A phenylalanine on one helix of the target, with acidic residues close by on either side, offers a binder both an aromatic surface and charged partners. The target is a protein annotated as twitching motility protein, from Formicidae, and the sequence may cover only one domain. The binder is a 115-residue nanobody. Nothing here was made or assayed, so every structure and binding effect is a prediction.

Target sequence: MSKEIETKIVVSAELRKLLIEQSTAIATLKRVLINFKKLPKTNQTLPKITGRLTNLEDQWKTCQALHVRILQTVTAEEEKTIPYLVEEEFFTAEDAYLEAADYIRDEIG

Starting nanobody: QVQLQESGGGLVQAGGSLRLSCAASGSISSISLMTWYRQAPGKQREWVATMLSNGGTTYASSVEGRFTLSRDNAKNTVYLQMNSLKPEDTAVYYCNLQQRRSRYWGQGTQVTVSS

Modelled complex:
């Protein structure tokens, strides 16, 4: 078994902190829909649905702001190699946001 | 494959305006992030502004209020309107397009602001 398969990317301390913050923010964003679906139908009142949607929007704004800070910080070499950018994690987060927003808005209906 | 062509740079007196264009050609996907960077002689590349995929914009504090991003989807072009230009805005301006699975850079366009 070779450690080269799990190669760690070496990045600046500032970029590493931002990537960790973004990973946490994206995980929180993805949990919004999961947690919404756990609400019993009797608890899906307009104020609660609206509150969950507001929280989703706030989490998405946080993800967007962190993405821009990552773009500010990344060097040319890091841009080509870090998994966050290479694997398109921001666009995957956007897909998760859109899915959650569509679902929660439909429940207001 | 996408090619980016910056244009609109030039020489302008302080207080003047320029509009930079970044025209994209080739296989353009629907979701794109467009970022302008600049690099002055002897300095590191500086982030200027980003247009997010939903059309939202964000700017460096040094240019906020003076620079404005806009886009024309029919022409696949993003514009950077630069007003109230200062000598410290002198730099080569580069556009960057980030799409799923790819990132592209333009060749740069020179902006020179004389005092």
């Amino acid at each position: 078994m070779s450690k080269e398969i799990e190669t760690k990317i070496v990045v600046s301390a500032e970029l590493r902190k931002l990537l960790i913050e973004q990973s946490t923010a994206i995980a929180t964003l993805k949990r919004v829909l999961i947690n919404f679906k756990k609400l019993p139908k009797t608890n899906q009142t307009l104020p609660k649905i609206t509150g969950r949607l507001t929280n989703l929007e706030d989490q998405w704004k946080t993800c967007q702001a962190l993405h821009v800070r990552i773009l500010q910080t990344v060097t040319a070499e890091e841009e080509k190699t870090i998994p966050y950018l290479v694997e398109e994690e921001f666009f995957t987060a956007e897909d998760a946001y859109l899915e959650a927003a569509d679902y929660i808005r439909d429940e207001i209906g | 494959q996408v090619q980016l062509q910056e244009s609109g740079g030039g020489l302008v007196q302080a207080g003047g305006s320029l509009r930079l264009s970044c025209a994209a050609s080739g296989s353009i996907s629907s979701i794109s992030l467009m970022t302008w960077y600049r690099q002055a002689p002897g300095k590191q590349r500086e982030w200027v502004a980003t247009m997010l995929s939903n059309g939202g914009t964000t700017y460096a504090s040094s240019v906020e209020g003076r620079f404005t991003l806009s886009r024309d989807n029919a022409k696949n072009t993003v514009y950077l309107q630069m007003n109230s230009l200062k000598p410290e805005d002198t730099a080569v301006y580069y556009c960057n397009l980030q799409q799923r699975r790819s990132r592209y850079w333009g060749q740069g366009t020179q902006v020179t602001v004389s005092s």

Residues are numbered sequentially along each chain, not by an antibody scheme. That phenylalanine is the target's Phe91, and the binder surrounds it with Ile31 and Leu33 of CDR1 and Gln98 and Arg100 of CDR3. Arg100 also pairs with the target's Glu88 and Asp95, while the binder's Arg103 pairs with Glu79. CDR2 and framework Trp47 cover a neighbouring helix bearing the target's Gln64, Val68 and Gln72. Each step mutates the current lead, initially this starting design, and is judged against it.

Step 1 makes T58N, and predicted binding is stronger. This CDR2 position rests against the target's Val68 as either threonine or asparagine, and the only other difference is that the binder's Arg100 slips off Phe91. The contacts do not explain the gain, but Asn58 joins the lead.

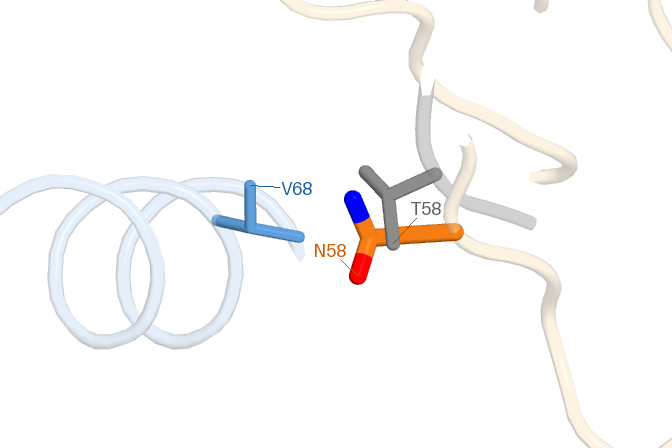
T58N beside the target's Val68, with the old side chain gray, the new one orange and target residues blue, as in all close-ups. These views use one predicted model apiece and draw its polar contacts as dashes; some don't hold up in repeat predictions, and the text doesn't count them.

Step 2 tries N54D+R103D, which leaves predicted binding about the same. In CDR2, Asn54 only grazes the target's Gln64, whereas aspartate hydrogen-bonds to it and forms a salt bridge with Lys61. In CDR3, Asp103 gives up arginine's hydrogen bond to the backbone of the target's Leu85 and puts a negative charge near Glu79. The binder's Gln98 also loses a hydrogen bond to His67. Gains and losses may cancel, and neither mutation is kept.

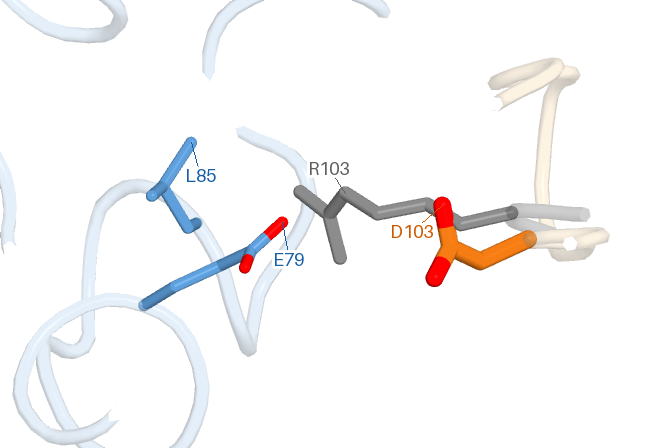
R103D with the target's Glu79 and Leu85.

Step 3, I31K+R100G, underperforms in silico. In the lead, Ile31 lies against the target's Phe91, Glu94 and Leu98, and Arg100 forms a salt bridge with Asp95. The variant cannot be placed reliably on the target, so its contacts are unknown. Losing a hydrophobic contact and a charge pair together is a plausible cause, though the two mutations cannot be separated.

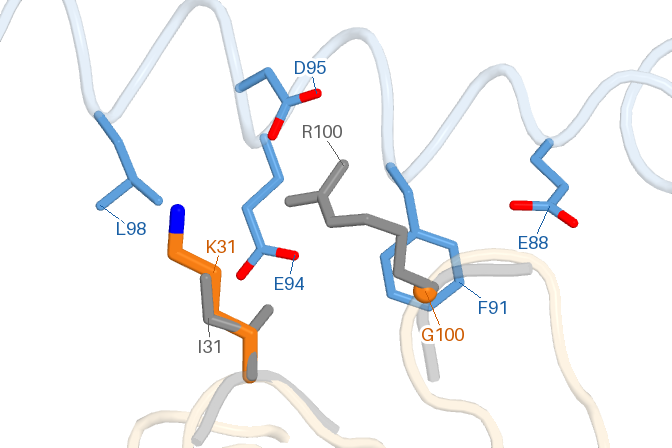
I31K+R100G laid onto the earlier design's pose, near the target's Glu88, Phe91, Glu94, Asp95 and Leu98.

In step 4, L52S is predicted to impair binding severely. Leu52 of CDR2 covers the target's Gln64 and Val68, and with serine there the model finds no dependable binding arrangement. A small polar side chain probably leaves too much of this helix face uncovered. The lead retains leucine.

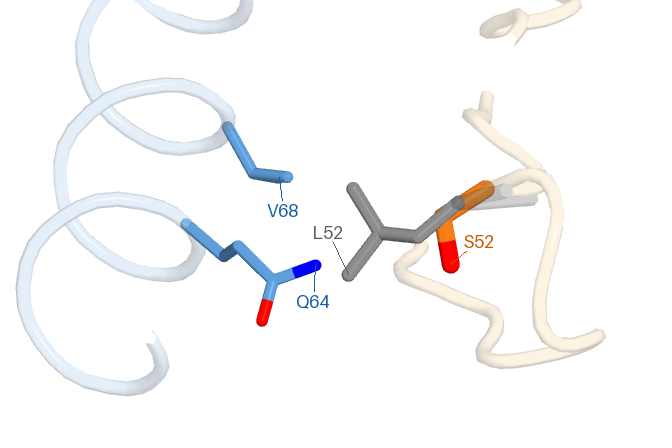
L52S opposite the target's Gln64 and Val68.

Step 5 combines N54D+Q99L and yields a better predicted binder. Asp54 only brushes the target's Gln64 here, much as asparagine does. In CDR3, Gln99 skims Phe91, and leucine skims both Phe91 and Glu88. The binder's Arg100 settles back onto Phe91, while Ile31 loses contact with Glu94. Leucine may help position the loop, but neither mutation can be credited alone. Both are carried forward.

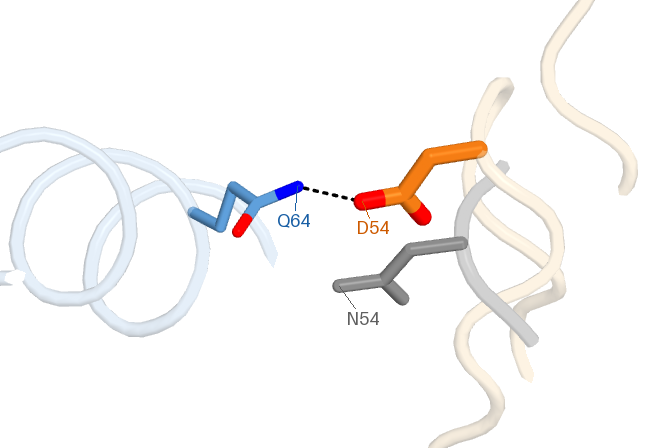
N54D next to the target's Gln64.

Step 6, L52F+D54P, is inferior by the score. Phenylalanine reaches the target's Gln64, Val68 and Phe90, where leucine in this lead meets only Gln64. Pro54 stays at the edge of Gln64, but the binder's neighbouring Ser53 loses its hydrogen bond to Glu94. Proline restricts the backbone and may distort CDR2, although this pair alone cannot assign blame. The lead is unchanged.

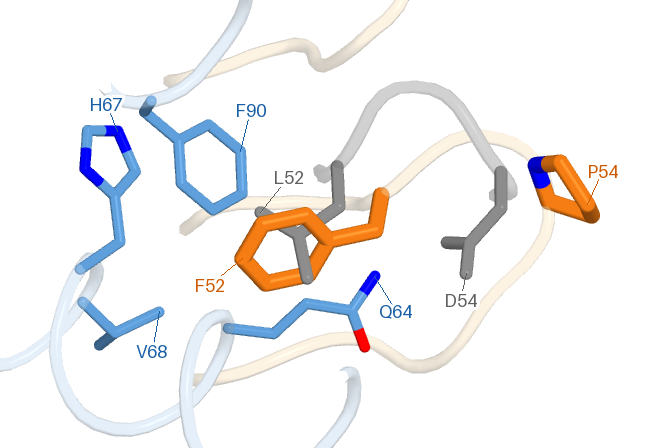
L52F+D54P with the target's Gln64, His67, Val68 and Phe90.

Step 7 makes S32R+L52F, and the variant outperforms the lead in silico. Ser32 in CDR1 has no consistent partner, but arginine lies along the target's Phe91, hydrogen-bonds to its backbone and forms salt bridges with Glu94 and Asp95. A long side chain with a positive tip suits an aromatic ring bordered by acids. Phe52 again spans Gln64, Val68 and Phe90.

Elsewhere, the binder's Arg100 gains a salt bridge to Glu88 and a hydrogen bond to Thr92, and the backbone of Arg101 bonds to Glu88, while Leu33 loses touch with Phe90. Both mutations enter the lead, and Phe52's presence in a successful pair casts more suspicion on the proline in step 6.

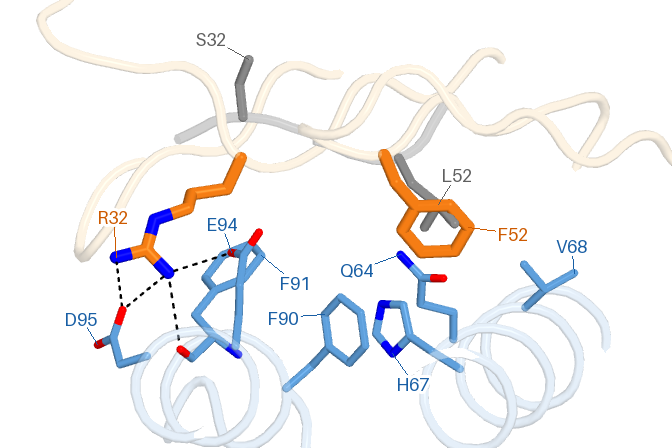
S32R+L52F facing the target's Gln64, His67, Val68, Phe90, Phe91, Glu94 and Asp95.

With R103K in step 8, predicted binding strengthens. Arginine and lysine at this CDR3 position both form a salt bridge with the target's Glu79, so the contacts give no clear reason for the difference. Lysine's smaller charged group may simply fit more easily. Lys103 becomes part of the current lead.

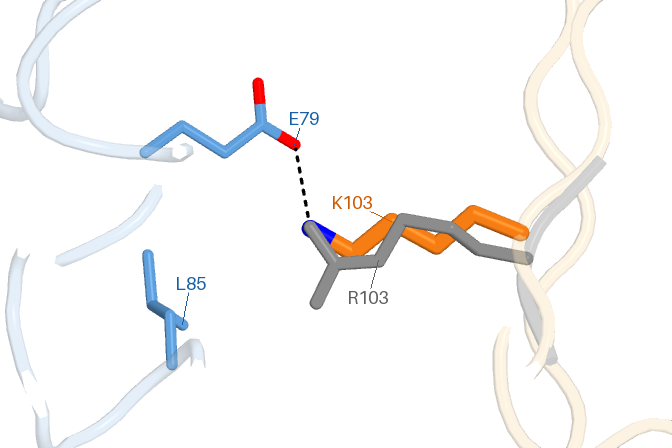
R103K near the target's Glu79 and Leu85.

Step 9 tests R32W, a far poorer predicted binder. Tryptophan makes only glancing contact with the target's Phe91 and replaces neither arginine's backbone hydrogen bond nor its salt bridges to Glu94 and Asp95. The binder's Arg100 also lets go of Glu88, and framework Arg45 leaves Ala76. New contacts from Ile31 to Phe91 and Glu94, and from Asp54 to Trp60, evidently do not compensate.

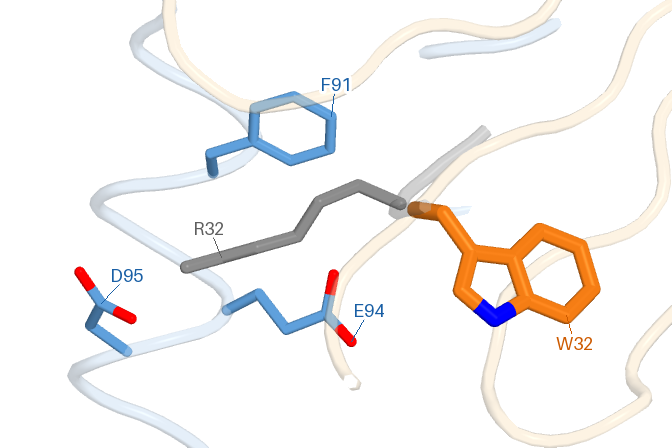
R32W with the target's Phe91, Glu94 and Asp95.

Step 10, the reversion R32S, makes predicted binding much weaker. Serine touches the target's Phe91 but loses the backbone bond and both salt bridges, and the binder's Arg100 loses its links to Glu88 and Thr92. This single change shows that the lead depends heavily on Arg32. Since a large and a small neutral residue both fall short, charge and reach probably matter more than bulk.

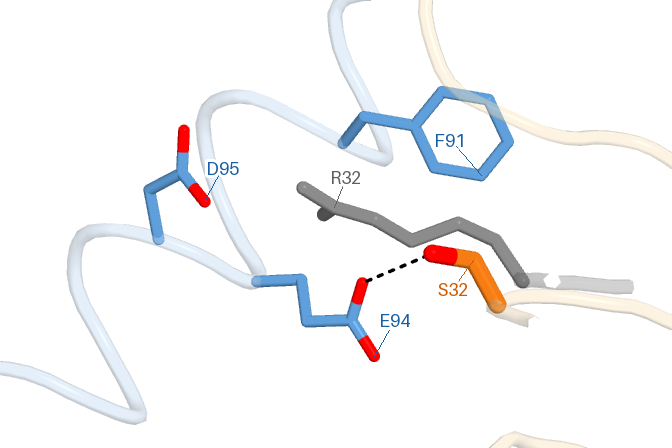
R32S beside the target's Phe91, Glu94 and Asp95.

In step 11, F52N underperforms in silico. Asparagine keeps only a faint contact with the target's Gln64 and abandons Val68 and Phe90, and the binder's Arg100 loses its hydrogen bond to the Glu88 backbone. As with serine earlier, a short polar group seems ill suited to this largely hydrophobic patch, so Phe52 stays.

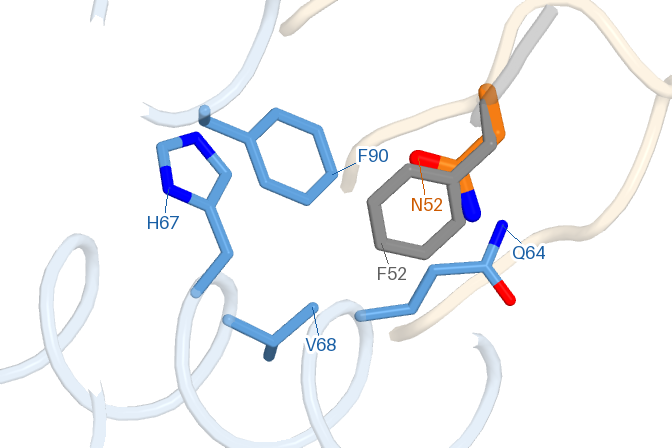
F52N opposite the target's Gln64, His67, Val68 and Phe90.

Step 12 pairs R32Y+D54G and is markedly inferior by the score. Tyrosine, like tryptophan, just grazes the target's Phe91 and makes no salt bridges, while glycine removes Asp54's hydrogen bond to Gln64. The binder's Arg100 again parts from Glu88, and Arg45 from Ala76. Losing Arg32 could account for the drop, which leaves the cost of glycine unknown.

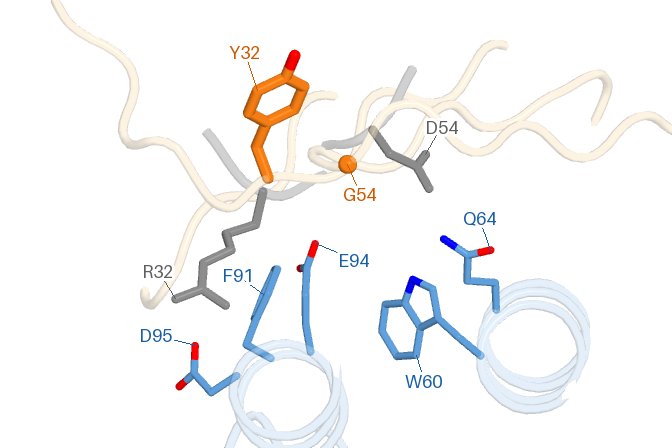
R32Y+D54G with the target's Trp60, Gln64, Phe91, Glu94 and Asp95.

Step 13 introduces L33V, which is predicted to impair binding. In the current lead, Leu33 of CDR1 sits against the target's Phe90 and Phe91, and valine touches both too. The variant even adds a contact from the binder's Phe52 to His67 and a salt bridge from Asp54 to Lys61. The list of partners does not explain the loss, but valine may fit the two rings less snugly.

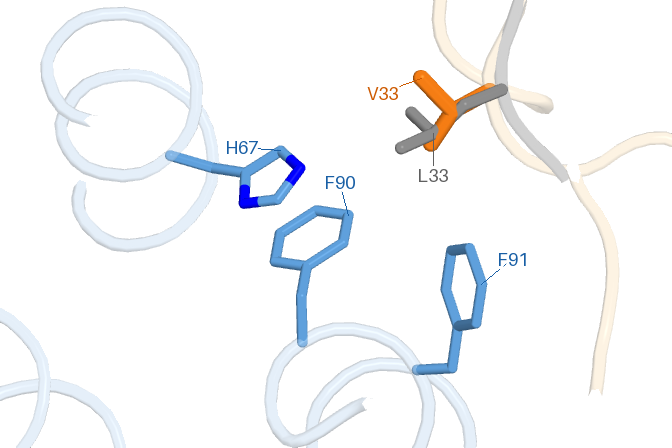
L33V near the target's His67, Phe90 and Phe91.

Step 14, T35V+F52I, gives much weaker predicted binding. Thr35, at the end of CDR1, lightly touches the target's Leu71, and valine finds no lasting partner. Ile52 keeps Gln64 but misses Val68 and Phe90, and the binder's Arg100 loses its bond to the Glu88 backbone. Hydrophobicity alone seems insufficient at position 52, though Val35 may share responsibility.

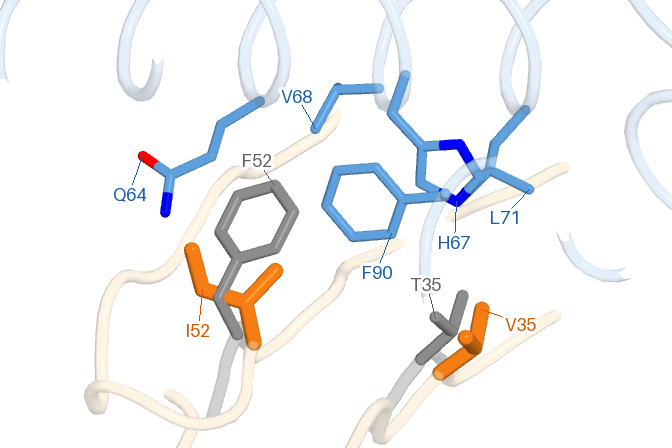
T35V+F52I with the target's Gln64, His67, Val68, Leu71 and Phe90.

Step 15 makes T35N+R100L, and the result is roughly level by the score. Asn35 remains at the fringe of the target's Leu71. Leu100 keeps contact with Phe91 but gives up arginine's salt bridges to Glu88 and Asp95 and its hydrogen bonds to Thr92 and the Glu88 backbone. The binder gains contacts from Trp47 to Leu71, Thr50 to Val68 and Asp54 to Lys61, while Arg45 leaves Ala76. Either these gains offset the loss, or Arg100's polar bonds matter less than they appear to. The lead stands.

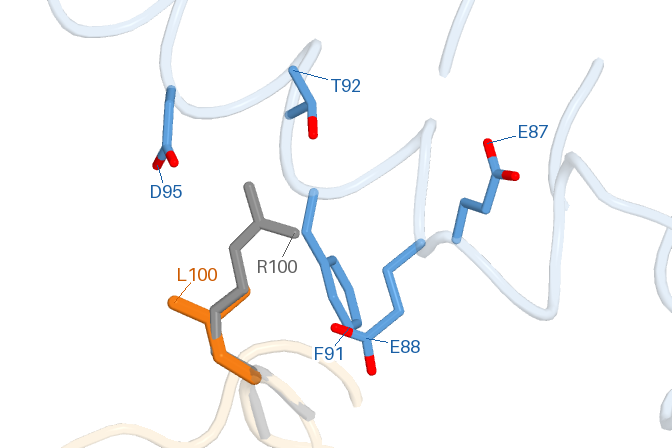
R100L among the target's Glu87, Glu88, Phe91, Thr92 and Asp95.

In step 16, the reversion F52L is a poorer predicted binder. Leucine meets the target's Gln64 but not Val68 or Phe90, and the binder's Arg100 again loses its bond to the Glu88 backbone. Taken with step 10, this shows that each mutation from step 7 contributes in the current lead. The phenyl ring probably helps by bridging the two target helices.

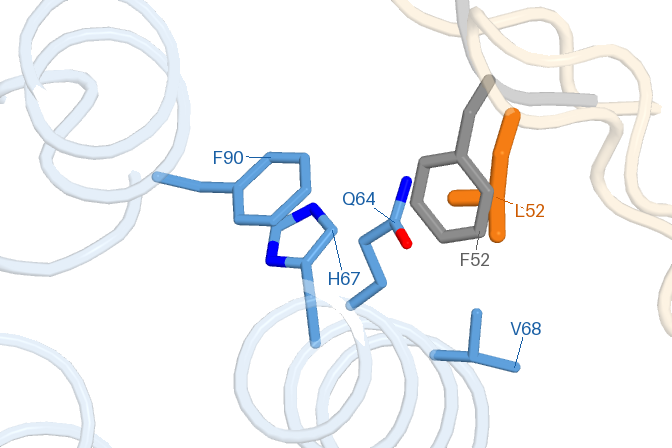
F52L facing the target's Gln64, His67, Val68 and Phe90.

Step 17, T35I, leaves predicted binding essentially unchanged. Isoleucine is as marginal against the target's Leu71 as threonine, and the binder's Trp47 gains a contact with that same residue. Arg100's bond to the Glu88 backbone disappears here without a net penalty, so it is unlikely to be the main cause of the earlier losses. Thr35 is retained.

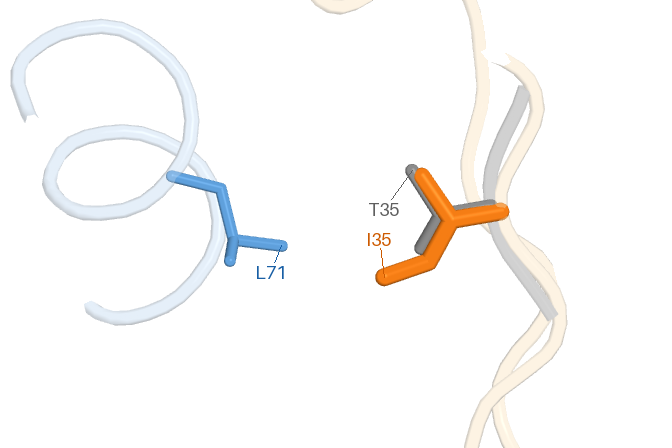
T35I beside the target's Leu71.

Step 18 tries L33M+F52W, which underperforms badly in silico. Met33 keeps the target's Phe91 but trades Phe90 for His67. Trp52 retains all of phenylalanine's partners and adds His67, and the binder's Trp47 gains Leu71. However, Asp54 loses its hydrogen bond to Gln64, Arg100 its bond to the Glu88 backbone, and Arg45 its contact with Ala76. The two longer side chains may crowd the interface, but their effects cannot be told apart.

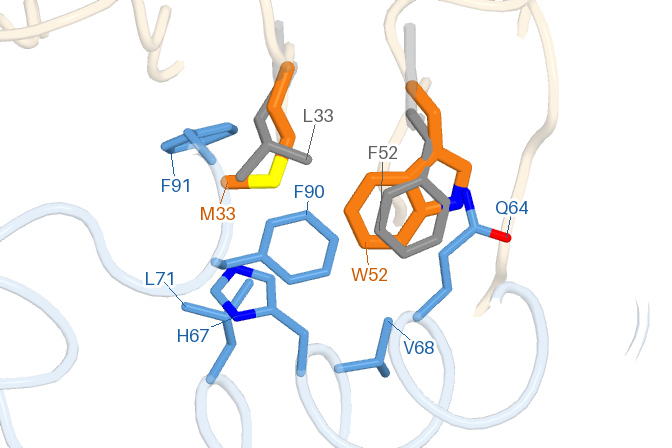
L33M+F52W with the target's Gln64, His67, Val68, Leu71, Phe90 and Phe91.

Step 19 makes L33I, and predicted binding is weaker. Isoleucine touches the target's Phe90 and Phe91 just as leucine does, and the binder's Asp54 gains a salt bridge to Lys61, so the contacts again offer no explanation. Isoleucine and valine both branch close to the backbone, which suggests that this position is sensitive to shape. Leu33 stays.

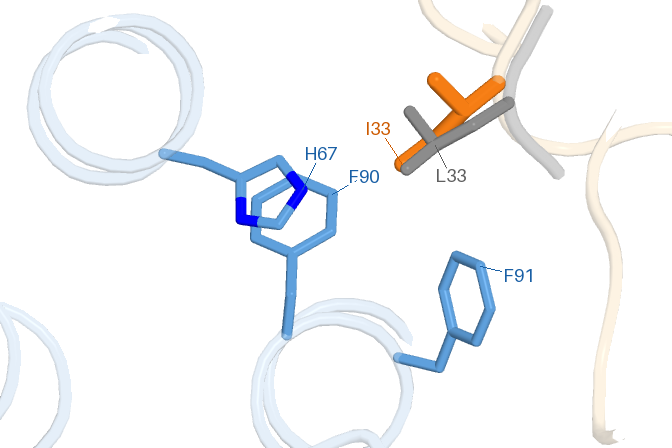
L33I near the target's His67, Phe90 and Phe91.

The best design overall is the lead from step 8, carrying S32R+L52F+N54D+T58N+Q99L+R103K. It is a far better predicted binder than the starting nanobody, and its interface is modelled with confidence.

Final nanobody: QVQLQESGGGLVQAGGSLRLSCAASGSISSIRLMTWYRQAPGKQREWVATMFSDGGTNYASSVEGRFTLSRDNAKNTVYLQMNSLKPEDTAVYYCNLQLRRSKYWGQGTQVTVSS

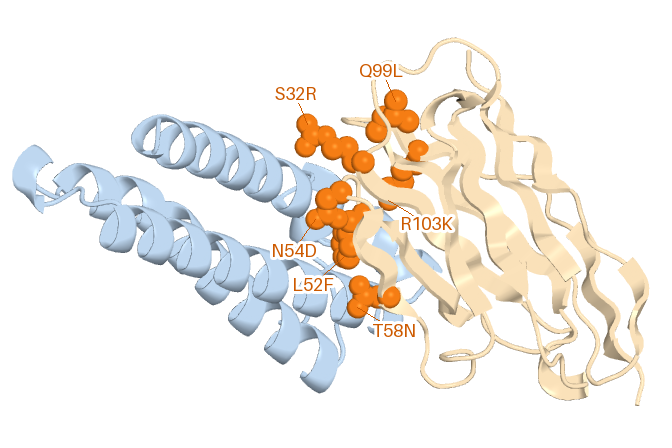
The whole final complex, with the target pale blue, the binder pale orange and the side chains that differ from the start as orange spheres.

Against this target, the predictions favor a binder that covers Phe90 and Phe91 while answering the nearby acids with positive charge. The clearest preference is for arginine at binder position 32, lying along the target's Phe91 and reaching Glu94 and Asp95. Position 52 does best with phenylalanine, spanning the target's Gln64, Val68 and Phe90, and position 33 with leucine against the two rings.

Around that core, the models prefer lysine to arginine at binder position 103, opposite the target's Glu79, and asparagine to threonine at 58, over Val68. Asp54 and Leu99 are supported only as a pair. Position 35 shows some tolerance, and the charge of Arg100 may be dispensable when leucine still covers Phe91, though that evidence comes from a double mutation.

The predictions argue against serine or aromatic residues at binder position 32, smaller side chains at 52, and valine or isoleucine at 33. Proline at 54, Lys31 with Gly100, and Met33 with Trp52 also call for caution, although each was seen only in combination. Extra contacts alone do not ensure stronger predicted binding, and the models appear to reward charge and shape that match the particular patch beneath each residue.